# Editing a nanobody against thioesterase PaaD

The starting design was a 123-residue nanobody (VHH), modelled with all three of its complementarity-determining regions (CDRs) against the thioesterase PaaD. All structures and the effects of all edits were computed, not measured.

Target sequence: MSTGSITAREMFDADQASQALGIEISELAPGSATVTVTVGETMVNGHGITHGGYVFLLADTAFALACNGYEDSAVAARADIRFLRPTRLGDTLTAVATEKARGGRSGIYDVTVRNGNTVVAEFRGDSRTITR

Starting design: QVQLQESGGGLVQAGGSLRLTCALSERFRNINLNGWFRQPPGKEREFVASLSRVQGTTHYTDSVKGRFTISRDNAENTLYLQMNSLKTEDTAVYYCAAGSFTKPDSTESYSYWGQGTQVTVSS

Computed backbone of the complex, before any changes:
Amino acid sequence: MSTGSITAREMFDADQASQALGIEISELAPGSATVTVTVGETMVNGHGITHGGYVFLLADTAFALACNGYEDSAVAARADIRFLRPTRLGDTLTAVATEKARGGRSGIYDVTVRNGNTVVAEFRGDSRTITR
Amino acid sequence: QVQLQESGGGLVQAGGSLRLTCALSERFRNINLNGWFRQPPGKEREFVASLSRVQGTTHYTDSVKGRFTISRDNAENTLYLQMNSLKTEDTAVYYCAAGSFTKPDSTESYSYWGQGTQVTVSS
């Protein structure tokens, strides 16, 4: 197994929550990540609309992968999300995380969540590297 | 680090059947992508079959379509490859694999591999 993003891959493979939902990685590099999920029956409310917590979880997963693509491990220090459109059972959501700044022990990442070509949420996360 | 353990290989006559088993350690209970690859004598490792656990999606290489079936018993945390109508060209070391990337026929999508089990199909 080569180095590079090995910490991010190991973290994700052990992430029981993401694995249970079937979240998948399509792109992974230091400072960036793309993940997808198909909205399942356990993720919707009584109106068939995706609970916002799952949209947040998808975005948070992309953020975690992007910031853990370096030698040191990182954790979330802050995150916020703006929900722009509802999603529904059967939708396939794609979250793309992009590093906006990195300095010292801190990083800032934006995650755009799309349903097809439609932006459904915008997320920003602040990361902090941790000492092993 | 990670334990994936294949069993069920052996010698079988052409036209016969064999079922391979891969025991997955508990840490892989929820891992989404599972696959089988094989390495024929003198050749590179090649994709055989994959299963996306949550979506239930399967993929097969063309040469095994209709003859091989991948499945998983989630309660026993065990992956299977049922191989029917075996041909001599199916002779290979078979590997089970687990991972999380979206490209199920790429070895790079799988971070964890078993040790392999030999399948030999005699004419």
């Amino acid at each position: 197994m080569s180095t590079g993003s090995i910490t991010a891959r190991e973290m994700f493979d052990a992430d029981q929550a993401s694995q249970a939902l079937g979240i998948e990685i399509s792109e992974l590099a230091p400072g960036s990540a793309t993940v997808t999920v198909t909205v399942g029956e356990t993720m919707v409310n009584g109106h068939g609309i995706t609970h916002g917590g799952y949209v947040f979880l998808l975005a948070d997963t992309a953020f975690a992968l992007a910031c853990n693509g370096y030698e040191d491990s990182a954790v979330a220090a802050r995150a916020d999300i703006r929900f722009l459109r509802p999603t529904r059972l059967g939708d396939t959501l794609t979250a793309v995380a992009t590093e906006k700044a990195r300095g010292g022990r801190s990083g800032i990442y934006d995650v755009t969540v799309r349903n097809g070509n439609t932006v459904v949420a915008e997320f920003r996360g602040d990361s902090r590297t941790i000492t092993r | 680090q990670v334990q994936l353990q294949e069993s069920g290989g052996g010698l079988v006559q052409a036209g016969g059947s064999l079922r391979l088993t891969c025991a997955l350690s508990e840490r892989f209970r929820n891992i989404n992508l599972n696959g089988w690859f094989r390495q024929p004598p003198g050749k590179e490792r090649e994709f055989v079959a994959s299963l996306s656990r949550v979506q239930g999606t399967t993929h097969y290489t063309d040469s095994v379509k209709g003859r091989f079936t991948i499945s998983r018993d989630n309660a026993e945390n065990t992956l299977y490859l049922q191989m029917n109508s075996l041909k001599t060209e199916d002779t290979a070391v078979y590997y089970c694999a687990a991972g999380s990337f979206t490209k199920p026929d790429s070895t790079e999508s799988y971070s964890y591999w078993g040790q392999g089990t030999q399948v030999t199909v005699s004419s």

Residues are numbered sequentially along each chain, without an antibody numbering scheme. In CDR3, binder Ser100 and Thr102 formed backbone hydrogen bonds with target Ile25, which lies in a strand. Between them, Phe101 rested against target Arg9, Ile25 and Leu28, while Glu108, Ser111 and Tyr112 engaged a target helix at Arg9 and Asp13. From CDR1 and CDR2, Asn30, Asn32, Arg53 and Val54 covered the target from Gln16 to Glu24.

Each candidate carried one binder edit and was compared with the template, the best design up to that point.

## 1. Thr102 to Val

Thr102 in CDR3 lay against target Glu24 and Ser26, with its backbone bonded to Ile25. Relative to the template, the edit to Val gave an equivalent predicted binder, and the template was kept. Valine preserved these contacts and also packed against Ile25. The two side chains share a branched shape suited to strand pairing, so the hydroxyl was probably dispensable.

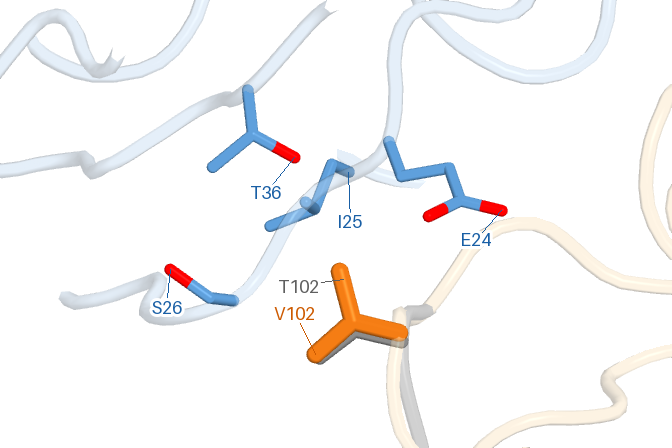
Thr102 to Val beside target Glu24, Ile25, Ser26 and Thr36, with the old side chain gray, the new one orange and target residues blue. Dashes in these pictures mark polar contacts in a single prediction; the text follows the consensus of the predictions, so the two can differ.

## 2. Phe101 to Leu

Phe101 in CDR3 contacted target Arg9, Ile25 and Leu28. With Leu in its place, the template was predicted to remain the better binder. The leucine could not be placed with confidence. A smaller, nonaromatic side chain may have covered this patch less fully.

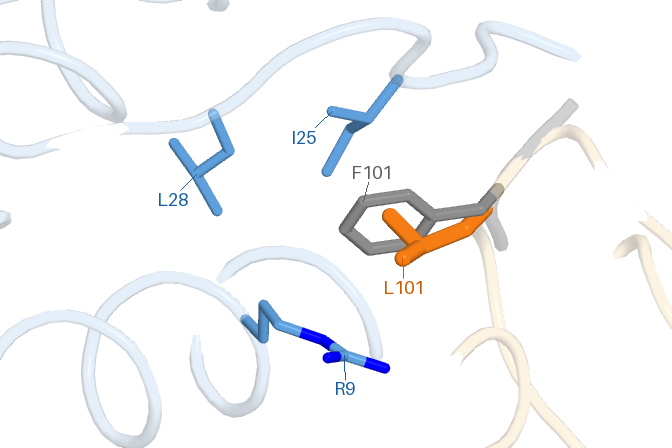
Phe101 to Leu with target Arg9, Ile25 and Leu28.

## 3. Pro104 to Val

Pro104 in CDR3 had no consistent contact with the target. In predicted binding, the Val candidate was superior and became the template. Valine made no consistent contact either, so the contacts did not explain the gain. Removing proline's backbone constraint may have let the loop settle more favorably.

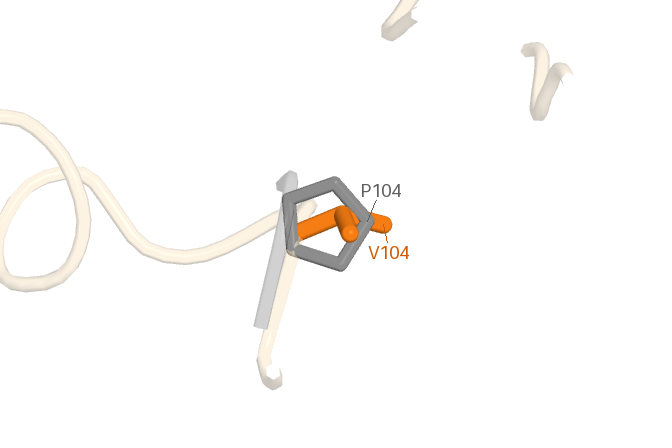
Pro104 to Val, with no target residue near enough to draw.

## 4. Tyr112 to Arg

In the new template, Tyr112 of CDR3 rested on target Asp13. The edit to Arg gave an equivalent predicted binder and was not adopted. Arginine instead lay against target Glu10 and formed a salt bridge with it. The new charge pair may simply have offset the lost packing.

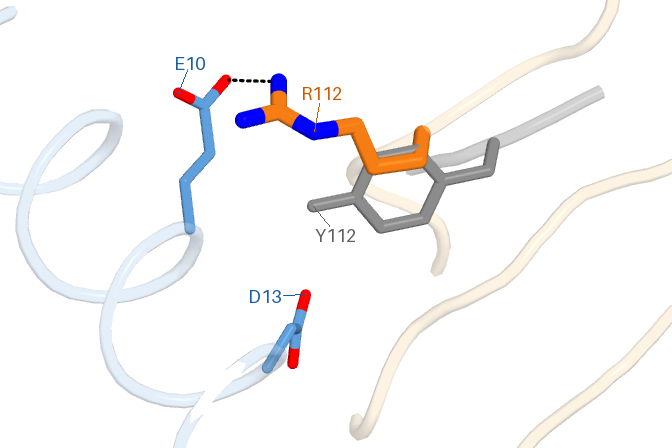
Tyr112 to Arg with target Glu10 and Asp13.

## 5. Lys103 to His

Lys103 in CDR3 made no lasting contact with the target. After the edit to His, the template remained the better predicted binder. Histidine only grazed target Ser26, which did not account for the decline. Losing a positive charge near an acidic stretch of the target may have contributed.

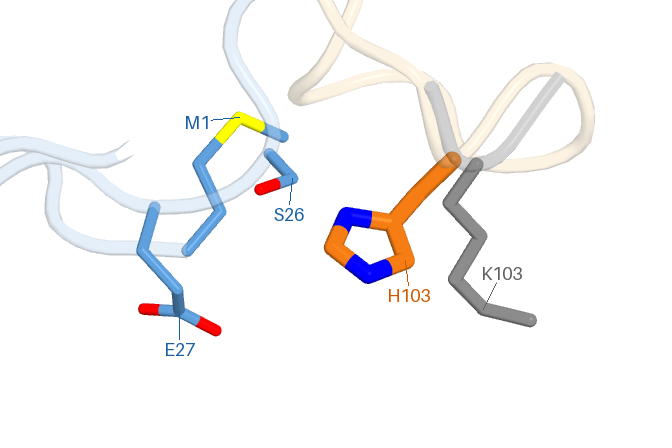
Lys103 to His with target Met1, Ser26 and Glu27.

## 6. Tyr110 to Phe

Tyr110 in CDR3 had marginal contact with target Arg9. In modelled binding, the Phe candidate was inferior to the template and was dropped. The marginal contact persisted. Elsewhere, binder Leu33 gained packing against target Glu24, and binder Gln55 exchanged its hydrogen bond to the Gly22 backbone for one to target Thr38. These shifts suggested an indirect role for the hydroxyl, without establishing a cause.

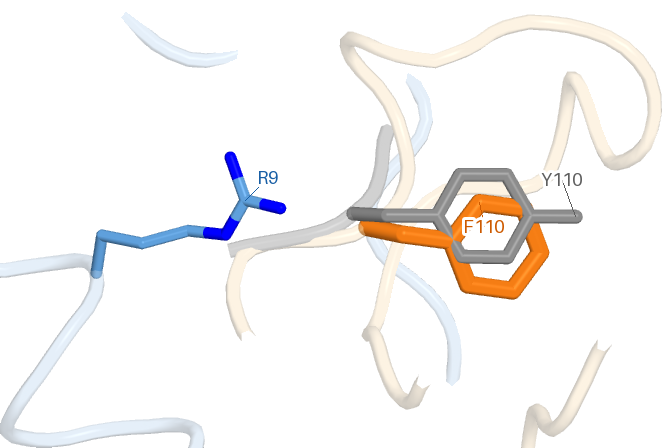
Tyr110 to Phe with target Arg9.

## 7. Arg53 to Phe

Arg53 in CDR2 donated a hydrogen bond to the backbone of target Gln19. Relative to the template, the edit to Phe gave a poorer predicted binder and was discarded. The ring found no stable contact, although binder Ser52 gained a hydrogen bond to target Glu24. Losing both a donor and a positive charge was a plausible cause.

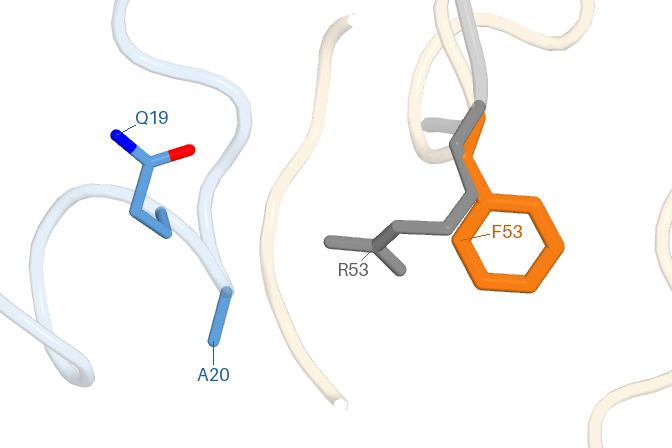
Arg53 to Phe with target Gln19 and Ala20.

## 8. Ser100 to Arg

Ser100 in CDR3 packed against target Phe12, hydrogen-bonded to Asp13 and Gln19, and paired its backbone with Ile25. With Arg substituted, the template remained the better predicted binder by a wide margin. No reliable placement emerged for the arginine. Its long side chain probably did not fit where serine sat between the target's helical and strand residues, despite the acidic Asp13 nearby.

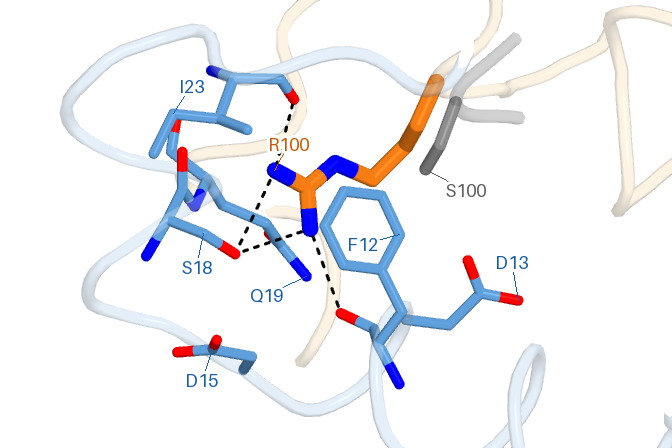
Ser100 to Arg with target Phe12, Asp13, Asp15, Ser18, Gln19 and Ile23.

## 9. Ser52 to Arg

Ser52 in CDR2 only brushed target Glu24. In predicted binding, the Arg candidate was superior and replaced the template. Arginine packed against Glu24 and formed a salt bridge with it. Its length and positive charge probably allowed it to engage a carboxylate at the limit of serine's reach.

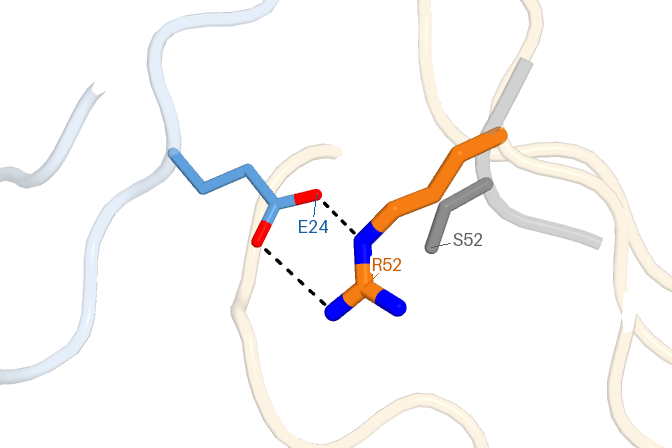
Ser52 to Arg with target Glu24.

## 10. Phe101 to Tyr

Phe101 still lay against target Arg9, Ile25 and Leu28. Relative to the template, the edit to Tyr gave a poorer predicted binder and was rejected. Tyrosine retained Arg9 and Ile25 but lost Leu28. An aromatic ring alone was apparently insufficient, perhaps because the added hydroxyl was ill suited to the nonpolar end of the patch.

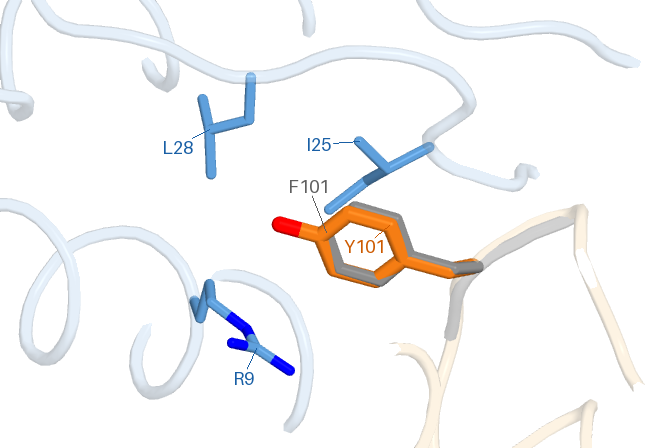
Phe101 to Tyr with target Arg9, Ile25 and Leu28.

## 11. Ser111 to Val

Ser111 in CDR3 hydrogen-bonded to both target Arg9 and Asp13. Against the Val candidate, the template was predicted to be much the better binder and was retained. Valine packed against Arg9 but made neither bond. A hydroxyl can both accept and donate hydrogen bonds, which probably suited these oppositely charged partners as a nonpolar group could not.

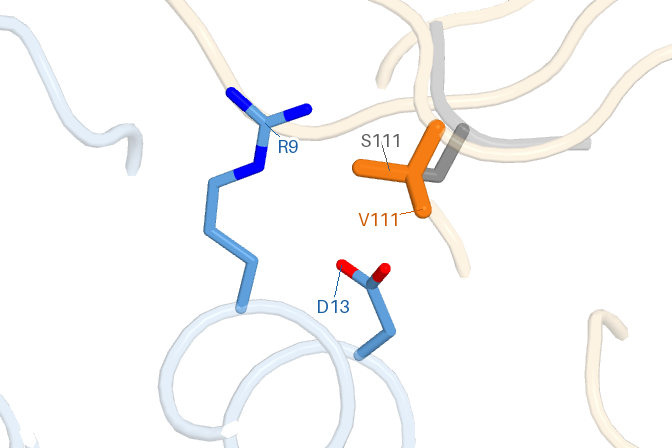
Ser111 to Val with target Arg9 and Asp13.

## 12. Phe101 to Ile

This edit put Ile in place of the ring that spanned target Arg9, Ile25 and Leu28. In computed binding, the candidate was inferior to the template, and Phe101 stayed. Like tyrosine, isoleucine contacted Arg9 and Ile25 but missed Leu28. Together with the leucine result, this suggested a patch best filled by a flat, wholly nonpolar ring.

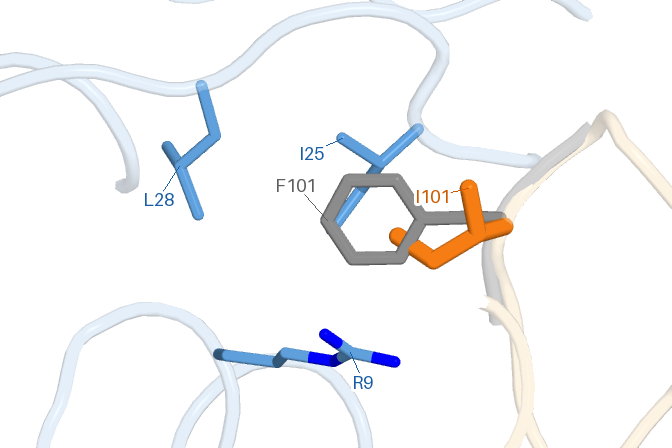
Phe101 to Ile with target Arg9, Ile25 and Leu28.

## 13. Glu108 to Asp

Glu108 in CDR3 bonded to target Arg9 through its backbone. Relative to the template, the edit to Asp gave an equivalent predicted binder and was not carried forward. The hydrogen bond survived. Because it involved the binder's main chain, shortening the acidic side chain probably mattered little.

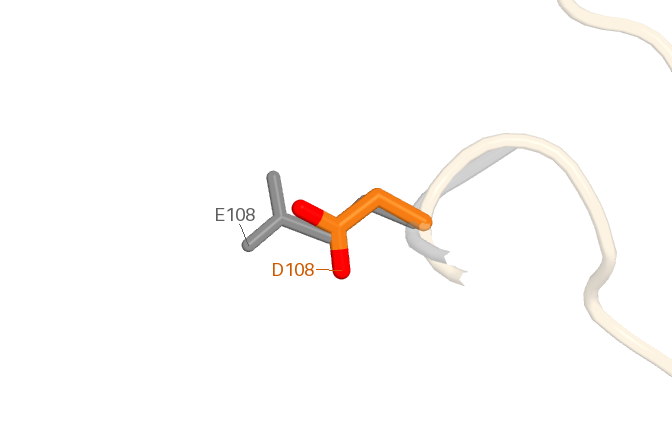
Glu108 to Asp, with no target residue close enough to be shown.

## 14. Ile31 to Glu

Ile31 in CDR1 made slight contact with target Gln19. With Glu at this position, the template remained by far the better predicted binder. The new carboxylate lay close to target Asp13. Three hydrogen bonds disappeared: binder Ser100 to Asp13, the Asn32 backbone to Gln19, and Gln55 to the Gly22 backbone. Repulsion between the two acids probably disturbed the region around Ser100.

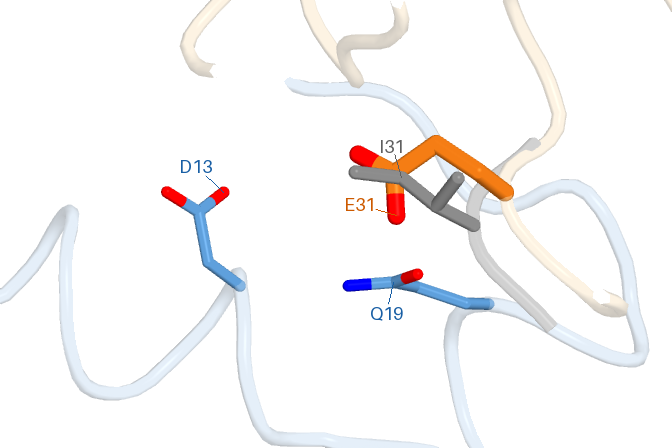
Ile31 to Glu with target Asp13 and Gln19.

## 15. Asn30 to Ser

Asn30 in CDR1 hydrogen-bonded to target Gln16 and rested against Gln19. In predicted binding, the Ser candidate was on par with the template, which was kept. Serine maintained the bond to Gln16 without the Gln19 packing. Either small polar residue therefore seemed adequate.

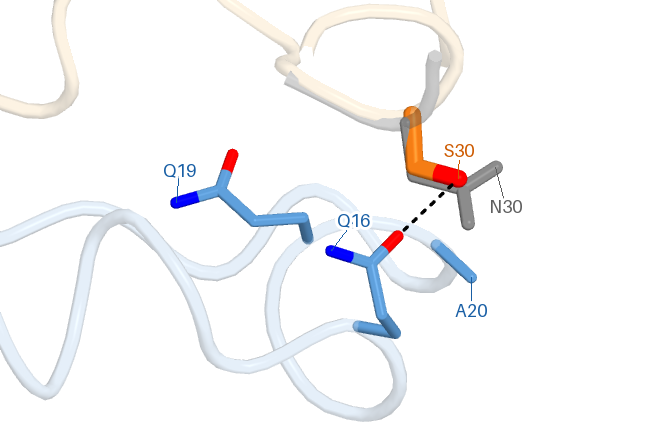
Asn30 to Ser with target Gln16, Gln19 and Ala20.

## 16. Ile31 to Thr

Ile31, lightly touching target Gln19, was next changed to Thr. Relative to the template, the edit gave a better predicted binder, which became the new template. Threonine likewise only grazed Gln19. Hydrogen bonds were lost from the binder's Asn32 backbone and Arg53 to target Gln19, and from Gln55 to Gly22, so the contacts did not explain the gain. A smaller polar residue may have suited this site provided that, unlike glutamate, it brought no negative charge toward target Asp13.

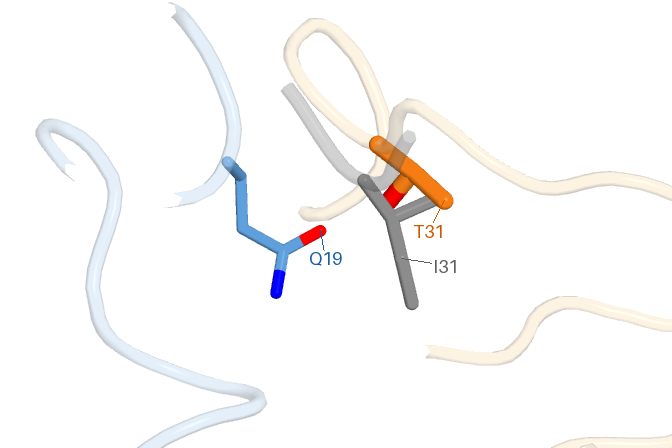
Ile31 to Thr with target Gln19.

## 17. Asn32 to Ala

Asn32 in CDR1 lay against target Gly22 and hydrogen-bonded to Glu24. After the edit to Ala, the template remained the better predicted binder. Alanine kept the Gly22 contact but could not bond to Glu24. Binder Arg27 gained a backbone hydrogen bond to target Gln16, and Arg53 regained its bond to the Gln19 backbone, but these apparently did not compensate for the missing amide.

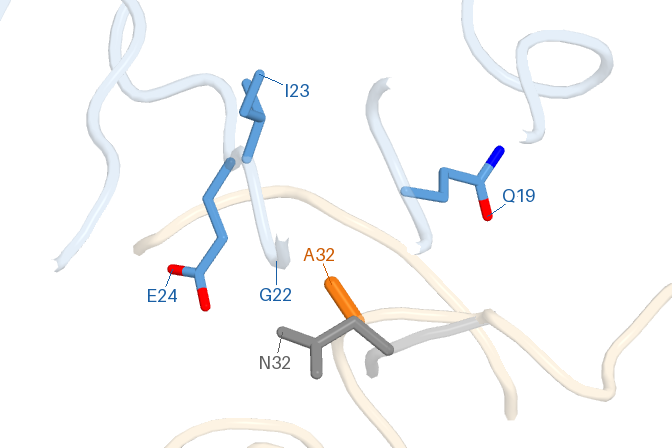
Asn32 to Ala with target Gln19, Gly22, Ile23 and Glu24.

## 18. Gly99 to Ala

Gly99 in CDR3 made glancing contact with target Gln19. In modelled binding, the Ala candidate was inferior to the template and was set aside. Alanine had no persistent target contact, while binder Leu33 gained packing against target Glu24. These changes offered no clear explanation, though a methyl group may have constrained the backbone leading into Ser100.

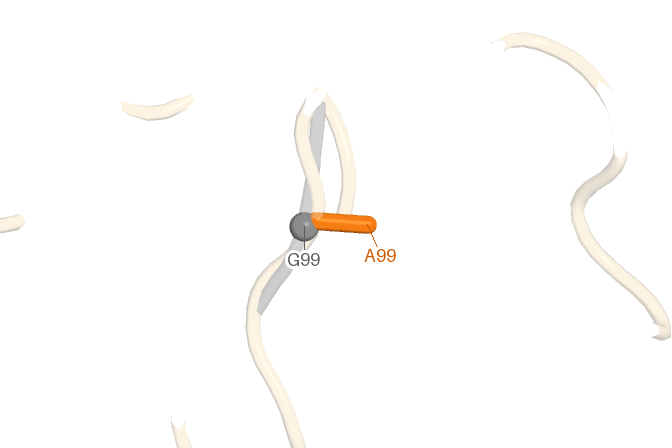
Gly99 to Ala, with no target residue within drawing range.

## The resulting design

The best design was candidate 16, which combined Pro104 to Val, Ser52 to Arg and Ile31 to Thr. It was predicted to bind far better than the starting design, and its interface was modelled with confidence.

Final design: QVQLQESGGGLVQAGGSLRLTCALSERFRNTNLNGWFRQPPGKEREFVASLRRVQGTTHYTDSVKGRFTISRDNAENTLYLQMNSLKTEDTAVYYCAAGSFTKVDSTESYSYWGQGTQVTVSS

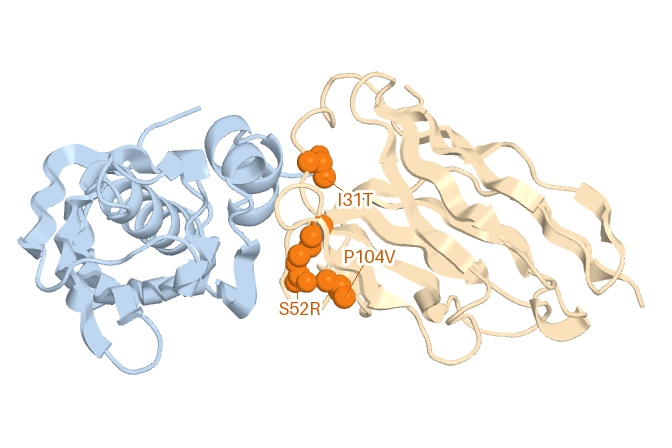
The whole final complex, with the target pale blue, the binder pale orange and side chains that differ from the start as orange spheres.

## What the predictions favored against PaaD

The predictions favored a CDR3 whose backbone paired with target Ile25 at binder positions 100 and 102. Position 100 was better served by a small serine, bonded to target Asp13, than by arginine. Position 101 preferred phenylalanine across target Arg9, Ile25 and Leu28, while position 102 accepted either threonine or valine.

The target's charged residues favored complementary polar partners. Binder Ser111 bridged Arg9 and Asp13, and binder Arg52 and Asn32 supplied a salt bridge and a hydrogen bond to Glu24. Around these, binder Val54 covered target Leu21 and Gly22, and the backbones of Glu108 and Ser109 bonded to target Arg9. There was latitude for Asn or Ser at binder position 30, Glu or Asp at 108, and Tyr or Arg at 112.

Positions with little direct contact also mattered, for less certain reasons. Thr31 and Val104 improved predicted binding, and Gly99, Lys103 and Tyr110 were preferred to the replacements tried. The predictions most strongly disfavored a long side chain at binder position 100, a nonpolar one at 111, and an acidic one at 31 beside target Asp13. They also argued against removing the polar groups of binder Asn32 and Arg53, or replacing Phe101 with Leu, Ile or Tyr.